Engineer: A threonine on a helix of the target, Veg protein from Actinomycetota, lies among hydrophobic side chains of the starting nanobody.

The target sequence is: MKVNVLQRIREDLKECLGEKLKVRANKGRKVVVENMAVLEETYPHVFVVRVDAKTAPGQRISYSYTDIITKTVELSKPDSEEDMFVWLSS

The starting nanobody is: QVQLQESGGGLVQAGGSLRLSCAASGYSVDTPLNGWYRQAPGKEREFVAAIDIGGRTFYADSVKGRFTISRDNAKNTVYLQMNSLKPEDTAVYYCAAFILDGDMYMYWGQGTQVTVSS

Co-folded model of the target and the binder:
């Protein structure tokens, strides 16, 4: 079966523009960082989040849609334990 | 027509090794991404490994250091070398291709069974 992966990822993210997401990033050597971030922008091949710090504006970080596919970054809604892109493995 | 055919699965004792192959046809494996997924009985299919067009590799934490993904463009084949196998590695292993055709499309193979006995 054929799935347009980038288009579906873009569509899912566009529905969350401006919303907070739980962002889990694999930093290598089994170091995983999990932060709340606001989804600020989507582009054809990358998206940008702002990691919100309690006392100061957070850092803007960009990820590629390939980072989602390789599990380098995992995104979930704040009230969910499920990865937004579980459909990638099914 | 894009086709992916896995082979190399089988029964192996814990601590052993197996090499899976994914023969591709209808496209070249020099795609943006080739990967392996696995599904154990009663569980969701999960990501195992991927290799991108530049040869950079990605691994799930559960297999890192034990499994190695590689690609042979001349044979149009992707490999998964599995070492230090554990009973929890028992699953059907699927290869996947991510192919550019204006956008990026995902294709699956039929799967090959790997059974690791204790």
């Amino acid at each position: 079966m054929k799935v347009n992966v980038l288009q579906r990822i873009r569509e899912d993210l566009k529905e969350c523009l401006g919303e907070k997401l739980k962002v889990r990033a694999n930093k290598g050597r089994k170091v995983v960082v999990e932060n709340m971030a606001v989804l600020e922008e989507t582009y054809p091949h990358v998206f940008v989040v702002r990691v919100d710090a309690k006392t100061a504006p957070g850092q803007r970080i960009s990820y590629s849609y390939t980072d989602i596919i390789t599990k380098t970054v995992e995104l979930s809604k704040p009230d969910s334990e499920e990865d937004m892109f579980v459909w990638l493995s099914s | 027509q894009v086709q992916l055919q896995e082979s190399g699965g089988g029964l192996v004792q814990a601590g052993g090794s197996l090499r899976l192959s994914c023969a591709a046809s209808g496209y070249s494996v020099d795609t943006p991404l080739n990967g392996w997924y696995r599904q154990a009985p009663g569980k969701e299919r999960e990501f195992v490994a991927a290799i991108d067009i530049g040869g950079r590799t990605f691994y799930a934490d559960s297999v890192k250091g034990r499994f190695t993904i590689s690609r042979d463009n001349a044979k149009n084949t992707v490999y998964l070398q599995m070492n230090s196998l554990k009973p929890e590695d028992t699953a059907v292993y699927y290869c996947a291709a991510f192919i550019l055709d204006g956008d990026m499309y995902m294709y699956w193979g039929q799967g090959t069974q790997v059974t690791v006995s204790s």

How do they meet?

Analyst: Every structure and binding outcome here is computed, not measured. Numbering runs sequentially along each chain, without an antibody scheme. That threonine is target T70, touched by binder L33, F47 and F58. The binder's CDR3 loop follows the target's N-terminal stretch from K2 to L6, while its framework rests against target S89.

Engineer: What does M104→L do in CDR3?

Analyst: Predicted binding is about the same, so the starting design remains the current lead. Both residues make a backbone hydrogen bond with target V5 and touch target L6. Leucine appears to be a like-for-like hydrophobic replacement.

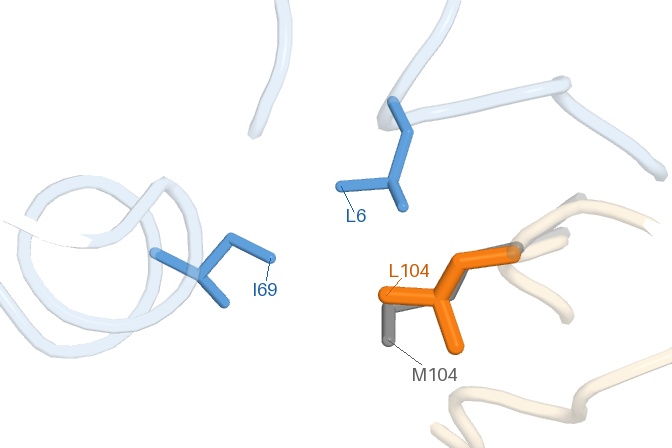
M104→L, with the old side chain gray, the new one orange, and target L6 and I69 blue. The close-ups each come from a single predicted structure, whose polar contacts are dashed; the text counts only contacts that most of the models share.

Engineer: And L33→F in CDR1?

Analyst: This candidate is predicted to bind worse and is dropped. Leucine sits against target I69 and T70, whereas the phenylalanine version has no reliable placement. The ring may be too bulky beside that helix.

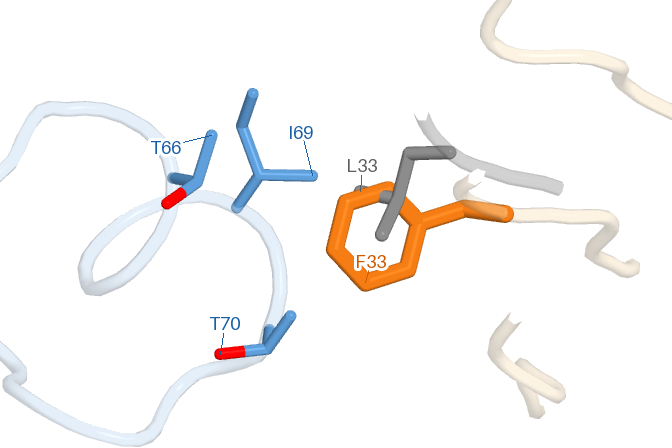
L33→F beside target T66, I69 and T70.

Engineer: How about M106→T in CDR3?

Analyst: Predicted affinity is lower, so methionine stays. It touches target V5 and pairs its backbone with target V3. The new contacts are uncertain, but a short, beta-branched threonine may lack the reach this position needs.

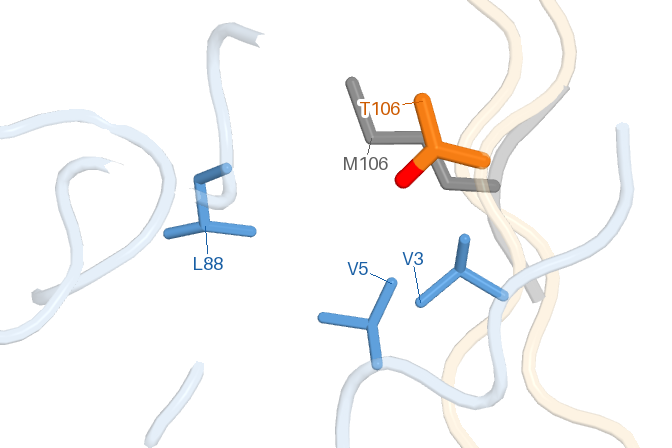
M106→T overlaid on the earlier pose, near target V3, V5 and L88.

Engineer: What about L33→P + D103→L + Y105→L?

Analyst: It is expected to be a weaker binder and is set aside. Leucine cannot reproduce binder D103's salt bridge to target R10 or its side-chain hydrogen bond to target N4. The edits also alter the residues resting on target K2, I69 and T70. With no dependable pose, the cause is unresolved.

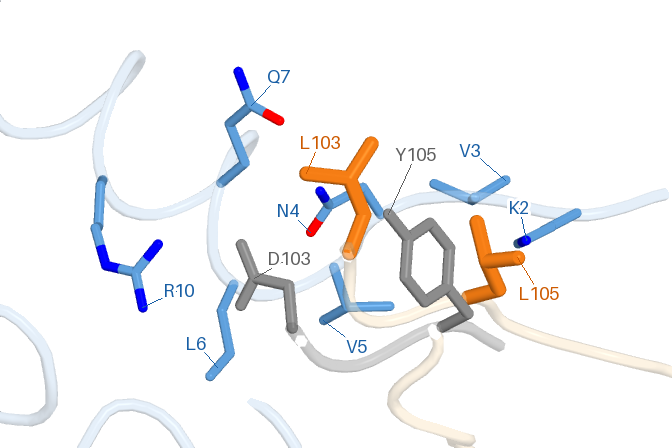
D103→L + Y105→L overlaid on the earlier pose, near target K2, N4, L6 and R10.

Engineer: What happens with L33→I?

Analyst: Predicted binding is stronger, and this becomes the current lead. The side chain keeps target I69 and trades target T70 for T66. Isoleucine is the same size as leucine but branches nearer the backbone, which may fit the helix surface better.

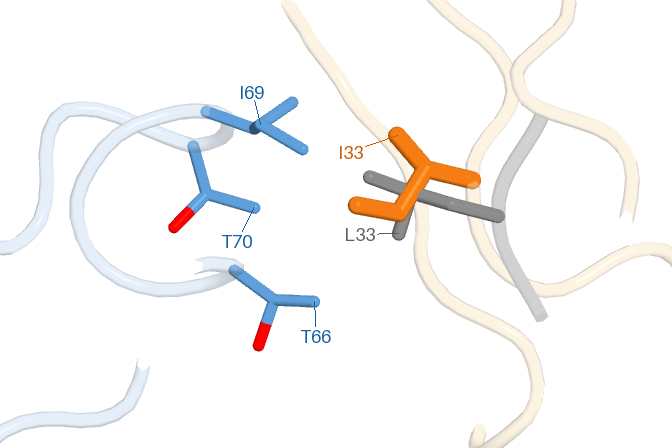
L33→I beside target T66, I69 and T70.

Engineer: On that design, F58→I + M106→W?

Analyst: Predicted affinity is far lower, and neither edit is kept. In the current lead, F58 in CDR2 touches target T70, and M106 now touches target L88. Losing one ring or crowding in another could explain the result, but the new arrangement is unclear.

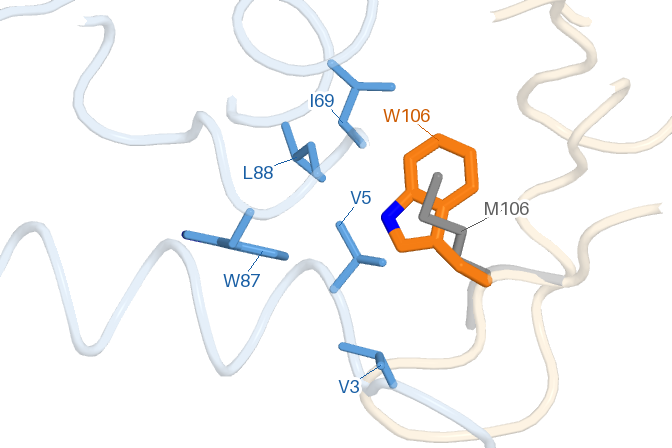
M106→W overlaid on the earlier pose, near target V3, V5 and L88.

Engineer: And M104→W alone?

Analyst: It is predicted to bind much worse and is discarded. Methionine lies against target L6, while the candidate has no convincing pose. Since leucine is tolerated, tryptophan's bulk is the likely problem, perhaps disturbing the backbone bond to target V5.

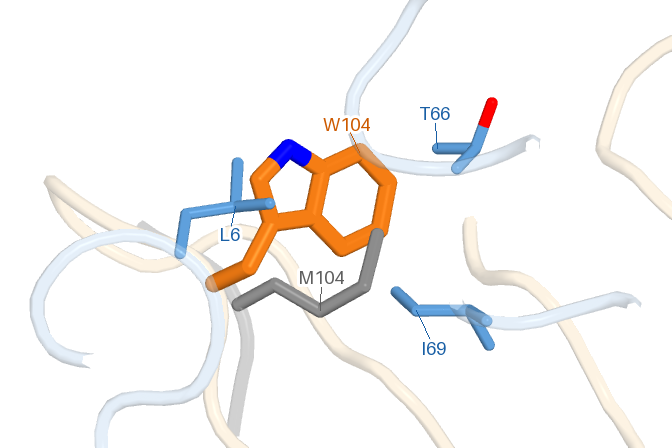
M104→W near target L6, T66 and I69.

Engineer: How does I33→R + M104→P fare?

Analyst: Predicted binding is far weaker, so the current lead stands. No clear pose emerges, and either edit could be responsible. Arginine brings charge to a contact with hydrophobic target I69, and proline lacks the amide hydrogen that backbone pairing with target V5 may require.

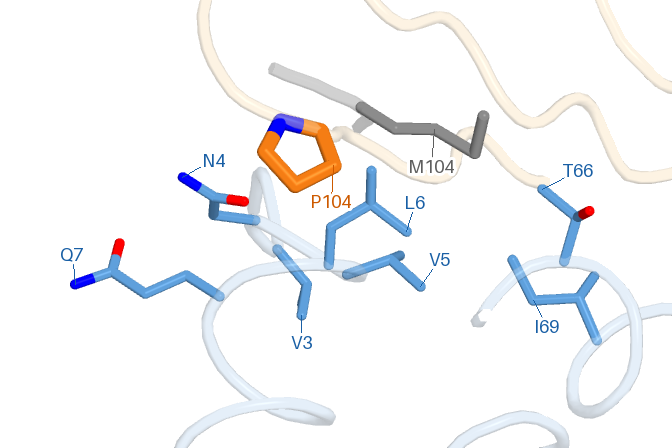
M104→P overlaid on the earlier pose, near target N4, V5 and L6.

Engineer: What about F58→S + D103→Y + M106→Q?

Analyst: This candidate is predicted to bind better and becomes the current lead. Binder S58 and Q106 replace packing with hydrogen bonds to the backbones of target T70 and L88, respectively. Binder Y103 still touches target N4, and binder I33 and A50 gain contact with target T70.

There are costs. The salt bridge to target R10 goes, as do hydrogen bonds from binder positions 103, 106 and 45 to target N4, V3 and S89. Binder K64 also approaches the like-charged target R24. The gains may outweigh these, but no single edit can take the credit.

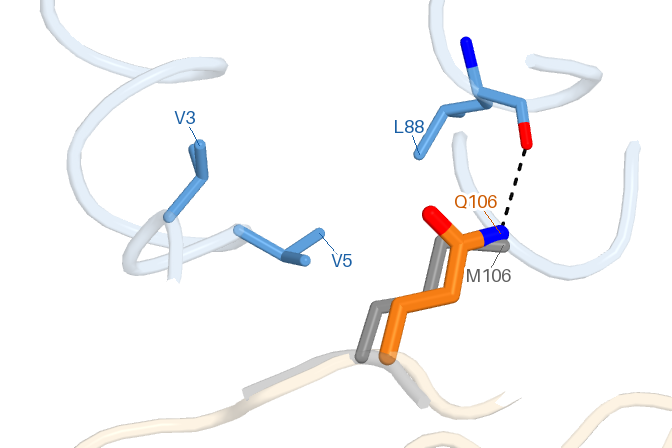
M106→Q near target V3, V5 and L88.

Engineer: From there, R56→Y + Y103→L?

Analyst: It is expected to be a much weaker binder and is dropped. Binder R56 in CDR2 forms a salt bridge with target D67 that tyrosine cannot make, and leucine removes the ring against target N4. Either loss may matter, though the replacements cannot be placed reliably.

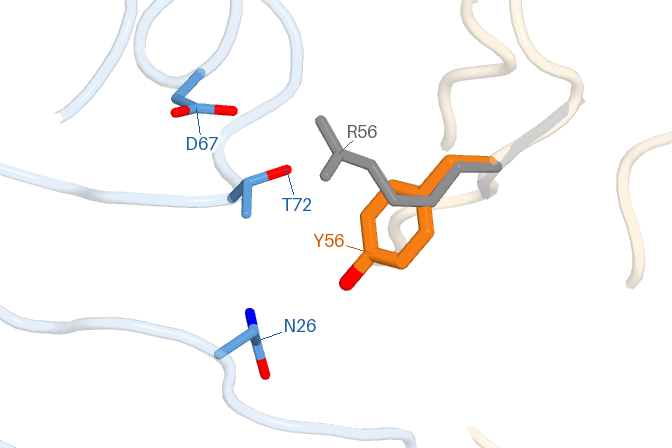
R56→Y overlaid on the earlier pose, near target N26, D67 and T72.

Engineer: And R56→I + S58→G + Y103→G?

Analyst: Predicted affinity is much lower, so none carries forward. The side chains meeting target D67, T70 and N4 all go, and the pose becomes uncertain. The glycines may also loosen the loops.

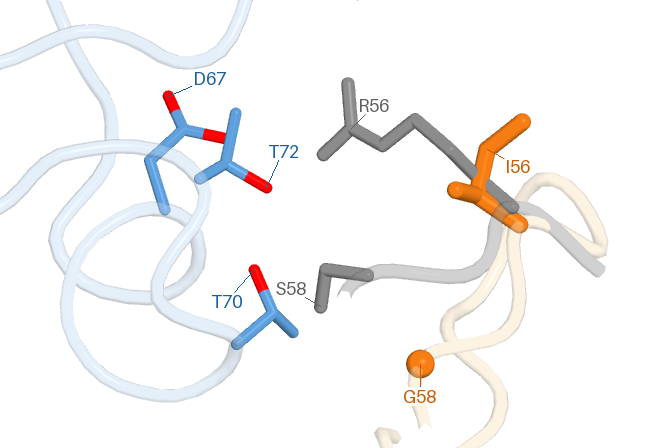
R56→I + S58→G near target D67, T70 and T72.

Engineer: What comes of I33→L + Y103→W + Y107→H?

Analyst: Predicted binding is much weaker, and the current lead holds. This reverses the favorable isoleucine edit, enlarges the ring against target N4, and replaces the CDR3 tyrosine that hydrogen-bonds to target K2. Each could contribute, and there is no trustworthy pose to consult.

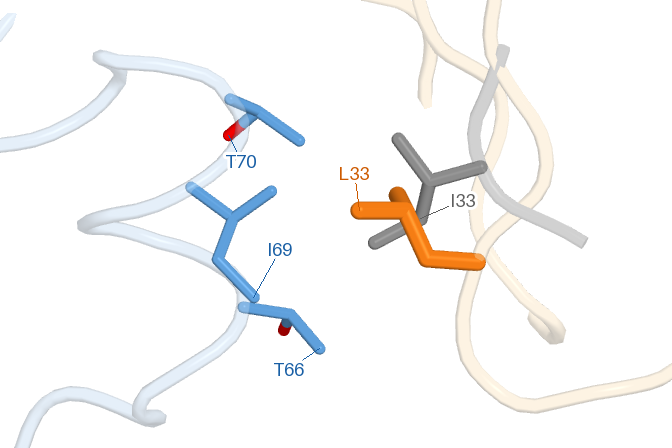
I33→L beside target T66, I69 and T70.

Engineer: And I33→V?

Analyst: Predicted affinity is essentially unchanged, and isoleucine stays. Valine keeps target I69 and T70 but loses T66. This suggests that a compact, beta-branched shape matters more than reaching target T66.

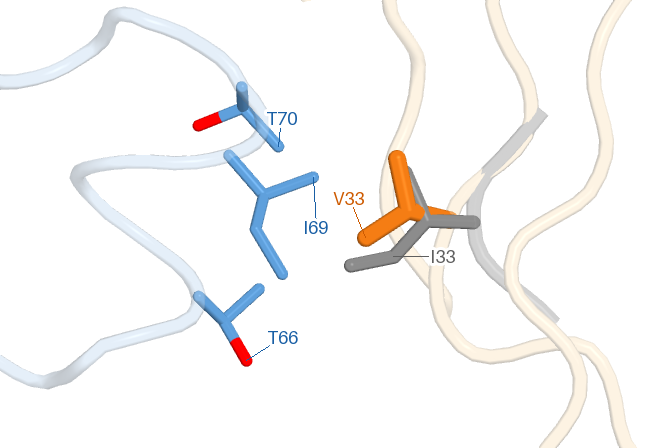
I33→V beside target T66, I69 and T70.

Engineer: How about A50→H + Y103→L?

Analyst: The pair is predicted to bind far worse and is left behind. Binder A50 in CDR2 sits against target T70, where histidine may not fit. Losing the ring against target N4 is another possible cause, and the new contacts are unresolved.

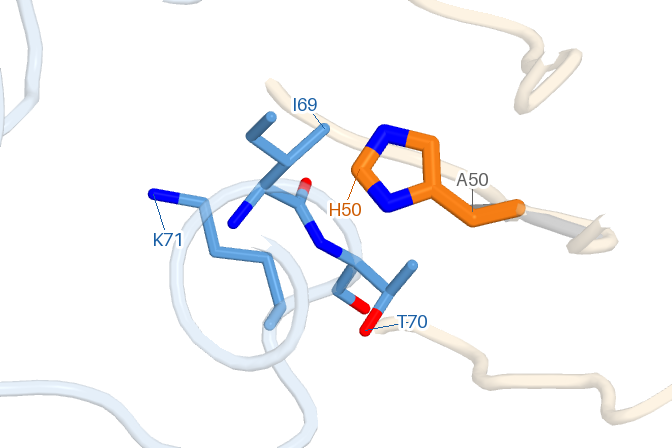
A50→H overlaid on the earlier pose, near target I69, T70 and K71.

Engineer: What does I53→S + M104→L give?

Analyst: It is expected to be a stronger binder and becomes the current lead. Binder L104 keeps the backbone bond to target V5 and the contact with L6, adds packing against V5, and loses a hydrogen bond to target N4. Binder K64 is also no longer close to target R24. Position 53 in CDR2 has no stable target contact before or after, and M104→L alone is neutral in the starting design, so the contacts only partly explain the gain.

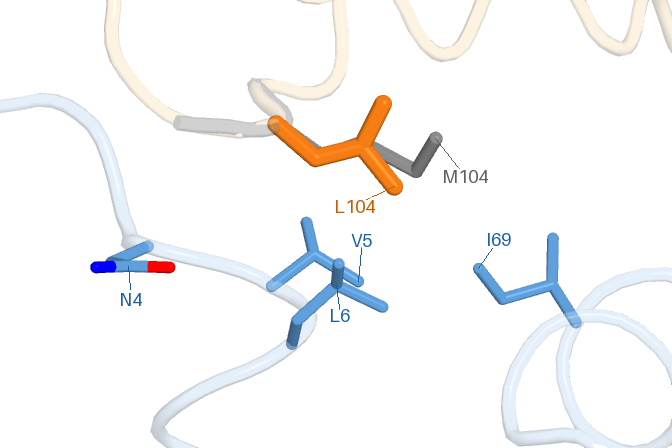
M104→L near target N4, V5, L6 and I69.

Engineer: Then S58→A + L104→M + Y107→F?

Analyst: Predicted affinity is far lower, so these are rejected. Alanine and phenylalanine lack the hydroxyls that presumably bond to target T70 and K2, and methionine may give up packing against target V5. The pose is too uncertain to confirm any of this.

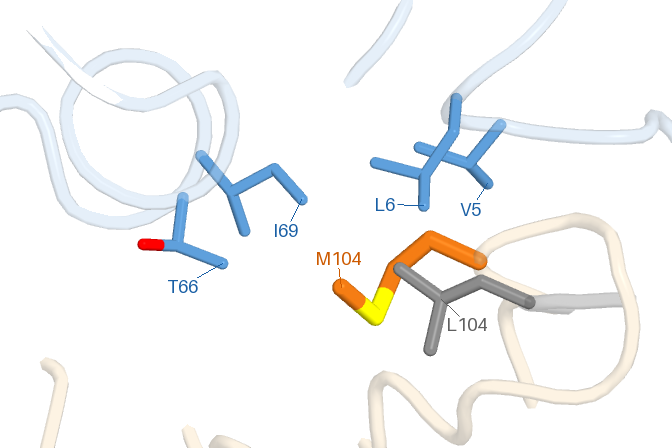
L104→M overlaid on the earlier pose, near target V5, L6 and I69.

Engineer: And A50→S + Y105→N?

Analyst: It is predicted to bind much worse and is not kept. Binder Y105 spreads across target K2, V3 and N4, a surface asparagine probably cannot cover. Serine also adds polarity where alanine meets target T70. Neither replacement has a well-defined position.

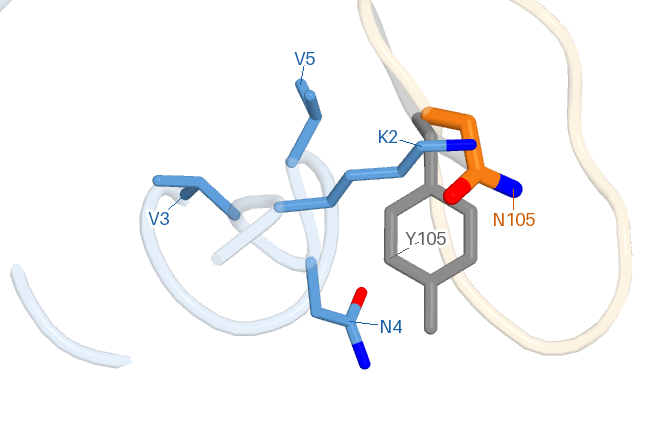
Y105→N overlaid on the earlier pose, near target K2, V3 and N4.

Engineer: What about I33→D + L104→I + Y107→W?

Analyst: Predicted binding is far weaker, leaving the current lead in place. Aspartate would put charge against target I69, isoleucine shifts the branching beside target V5 and L6, and tryptophan removes the hydroxyl near target K2. All are plausible causes, with no firm pose to separate them.

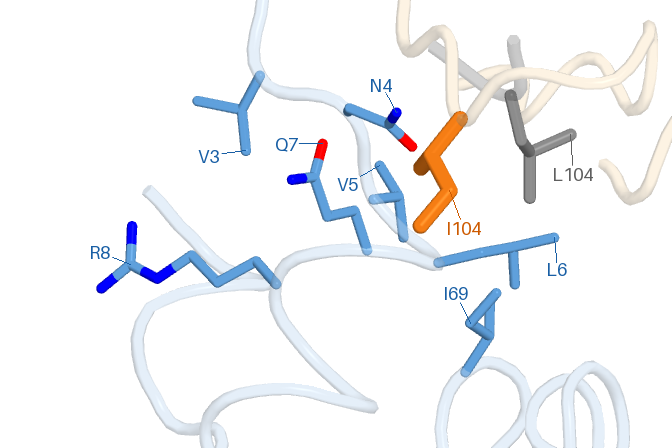
L104→I overlaid on the earlier pose, near target V5, L6 and I69.

Engineer: How does S58→Y + F98→Y + Y105→T fare?

Analyst: It is expected to be a far weaker binder and is dropped. Binder F98 in CDR3 lies against target V5 and I69, a hydrophobic spot that may not suit a hydroxyl. Tyrosine at 58 could disrupt the bond to target T70, and threonine at 105 offers less surface. The binding geometry is unresolved.

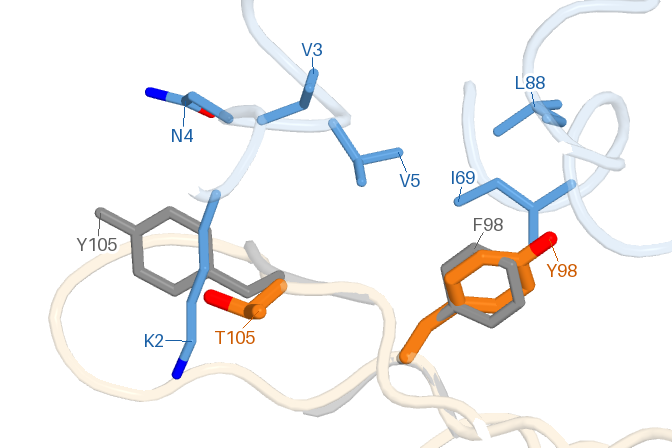
F98→Y + Y105→T overlaid on the earlier pose, near target K2, N4, V5 and I69.

Engineer: Which design comes out best overall?

Analyst: The one carrying L33→I + I53→S + F58→S + D103→Y + M104→L + M106→Q. It is predicted to bind far better than the start, with moderate confidence in its modelled interface.

Its sequence is: QVQLQESGGGLVQAGGSLRLSCAASGYSVDTPINGWYRQAPGKEREFVAAIDSGGRTSYADSVKGRFTISRDNAKNTVYLQMNSLKPEDTAVYYCAAFILDGYLYQYWGQGTQVTVSS

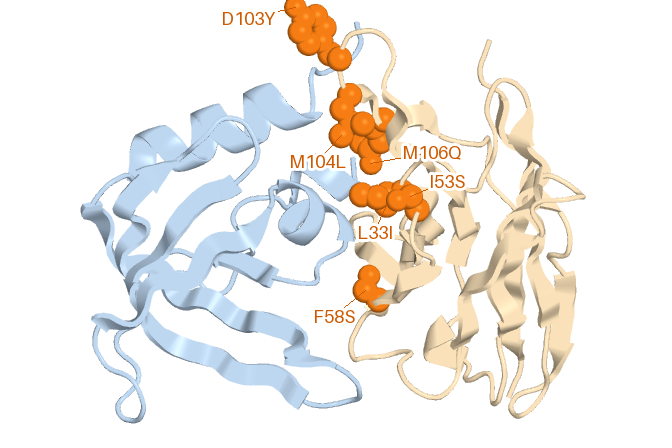
The final complex, with the target pale blue, the binder pale orange, and side chains that differ from the start as orange spheres.

Engineer: What does this target want from a binder?

Analyst: Around target I69 and T70, the predictions favor a beta-branched hydrophobic residue at binder position 33, alongside F47, F98, a small A50 and a hydrogen-bonding S58. Along the target's N-terminus, they favor leucine at 104 with its backbone paired to target V5, and tyrosines at 103, 105 and 107. Binder Q106 bonds to the backbone of target L88, framework Y37, R45 and W108 cover target S89, and binder D61 forms a salt bridge with target R24.

Single edits argue against phenylalanine at 33, tryptophan at 104 and threonine at 106. Less certainly, because the edits come in groups, the predictions also favor avoiding charge at 33, proline at 104, larger residues at 50, and the loss of R56 or those CDR3 tyrosines.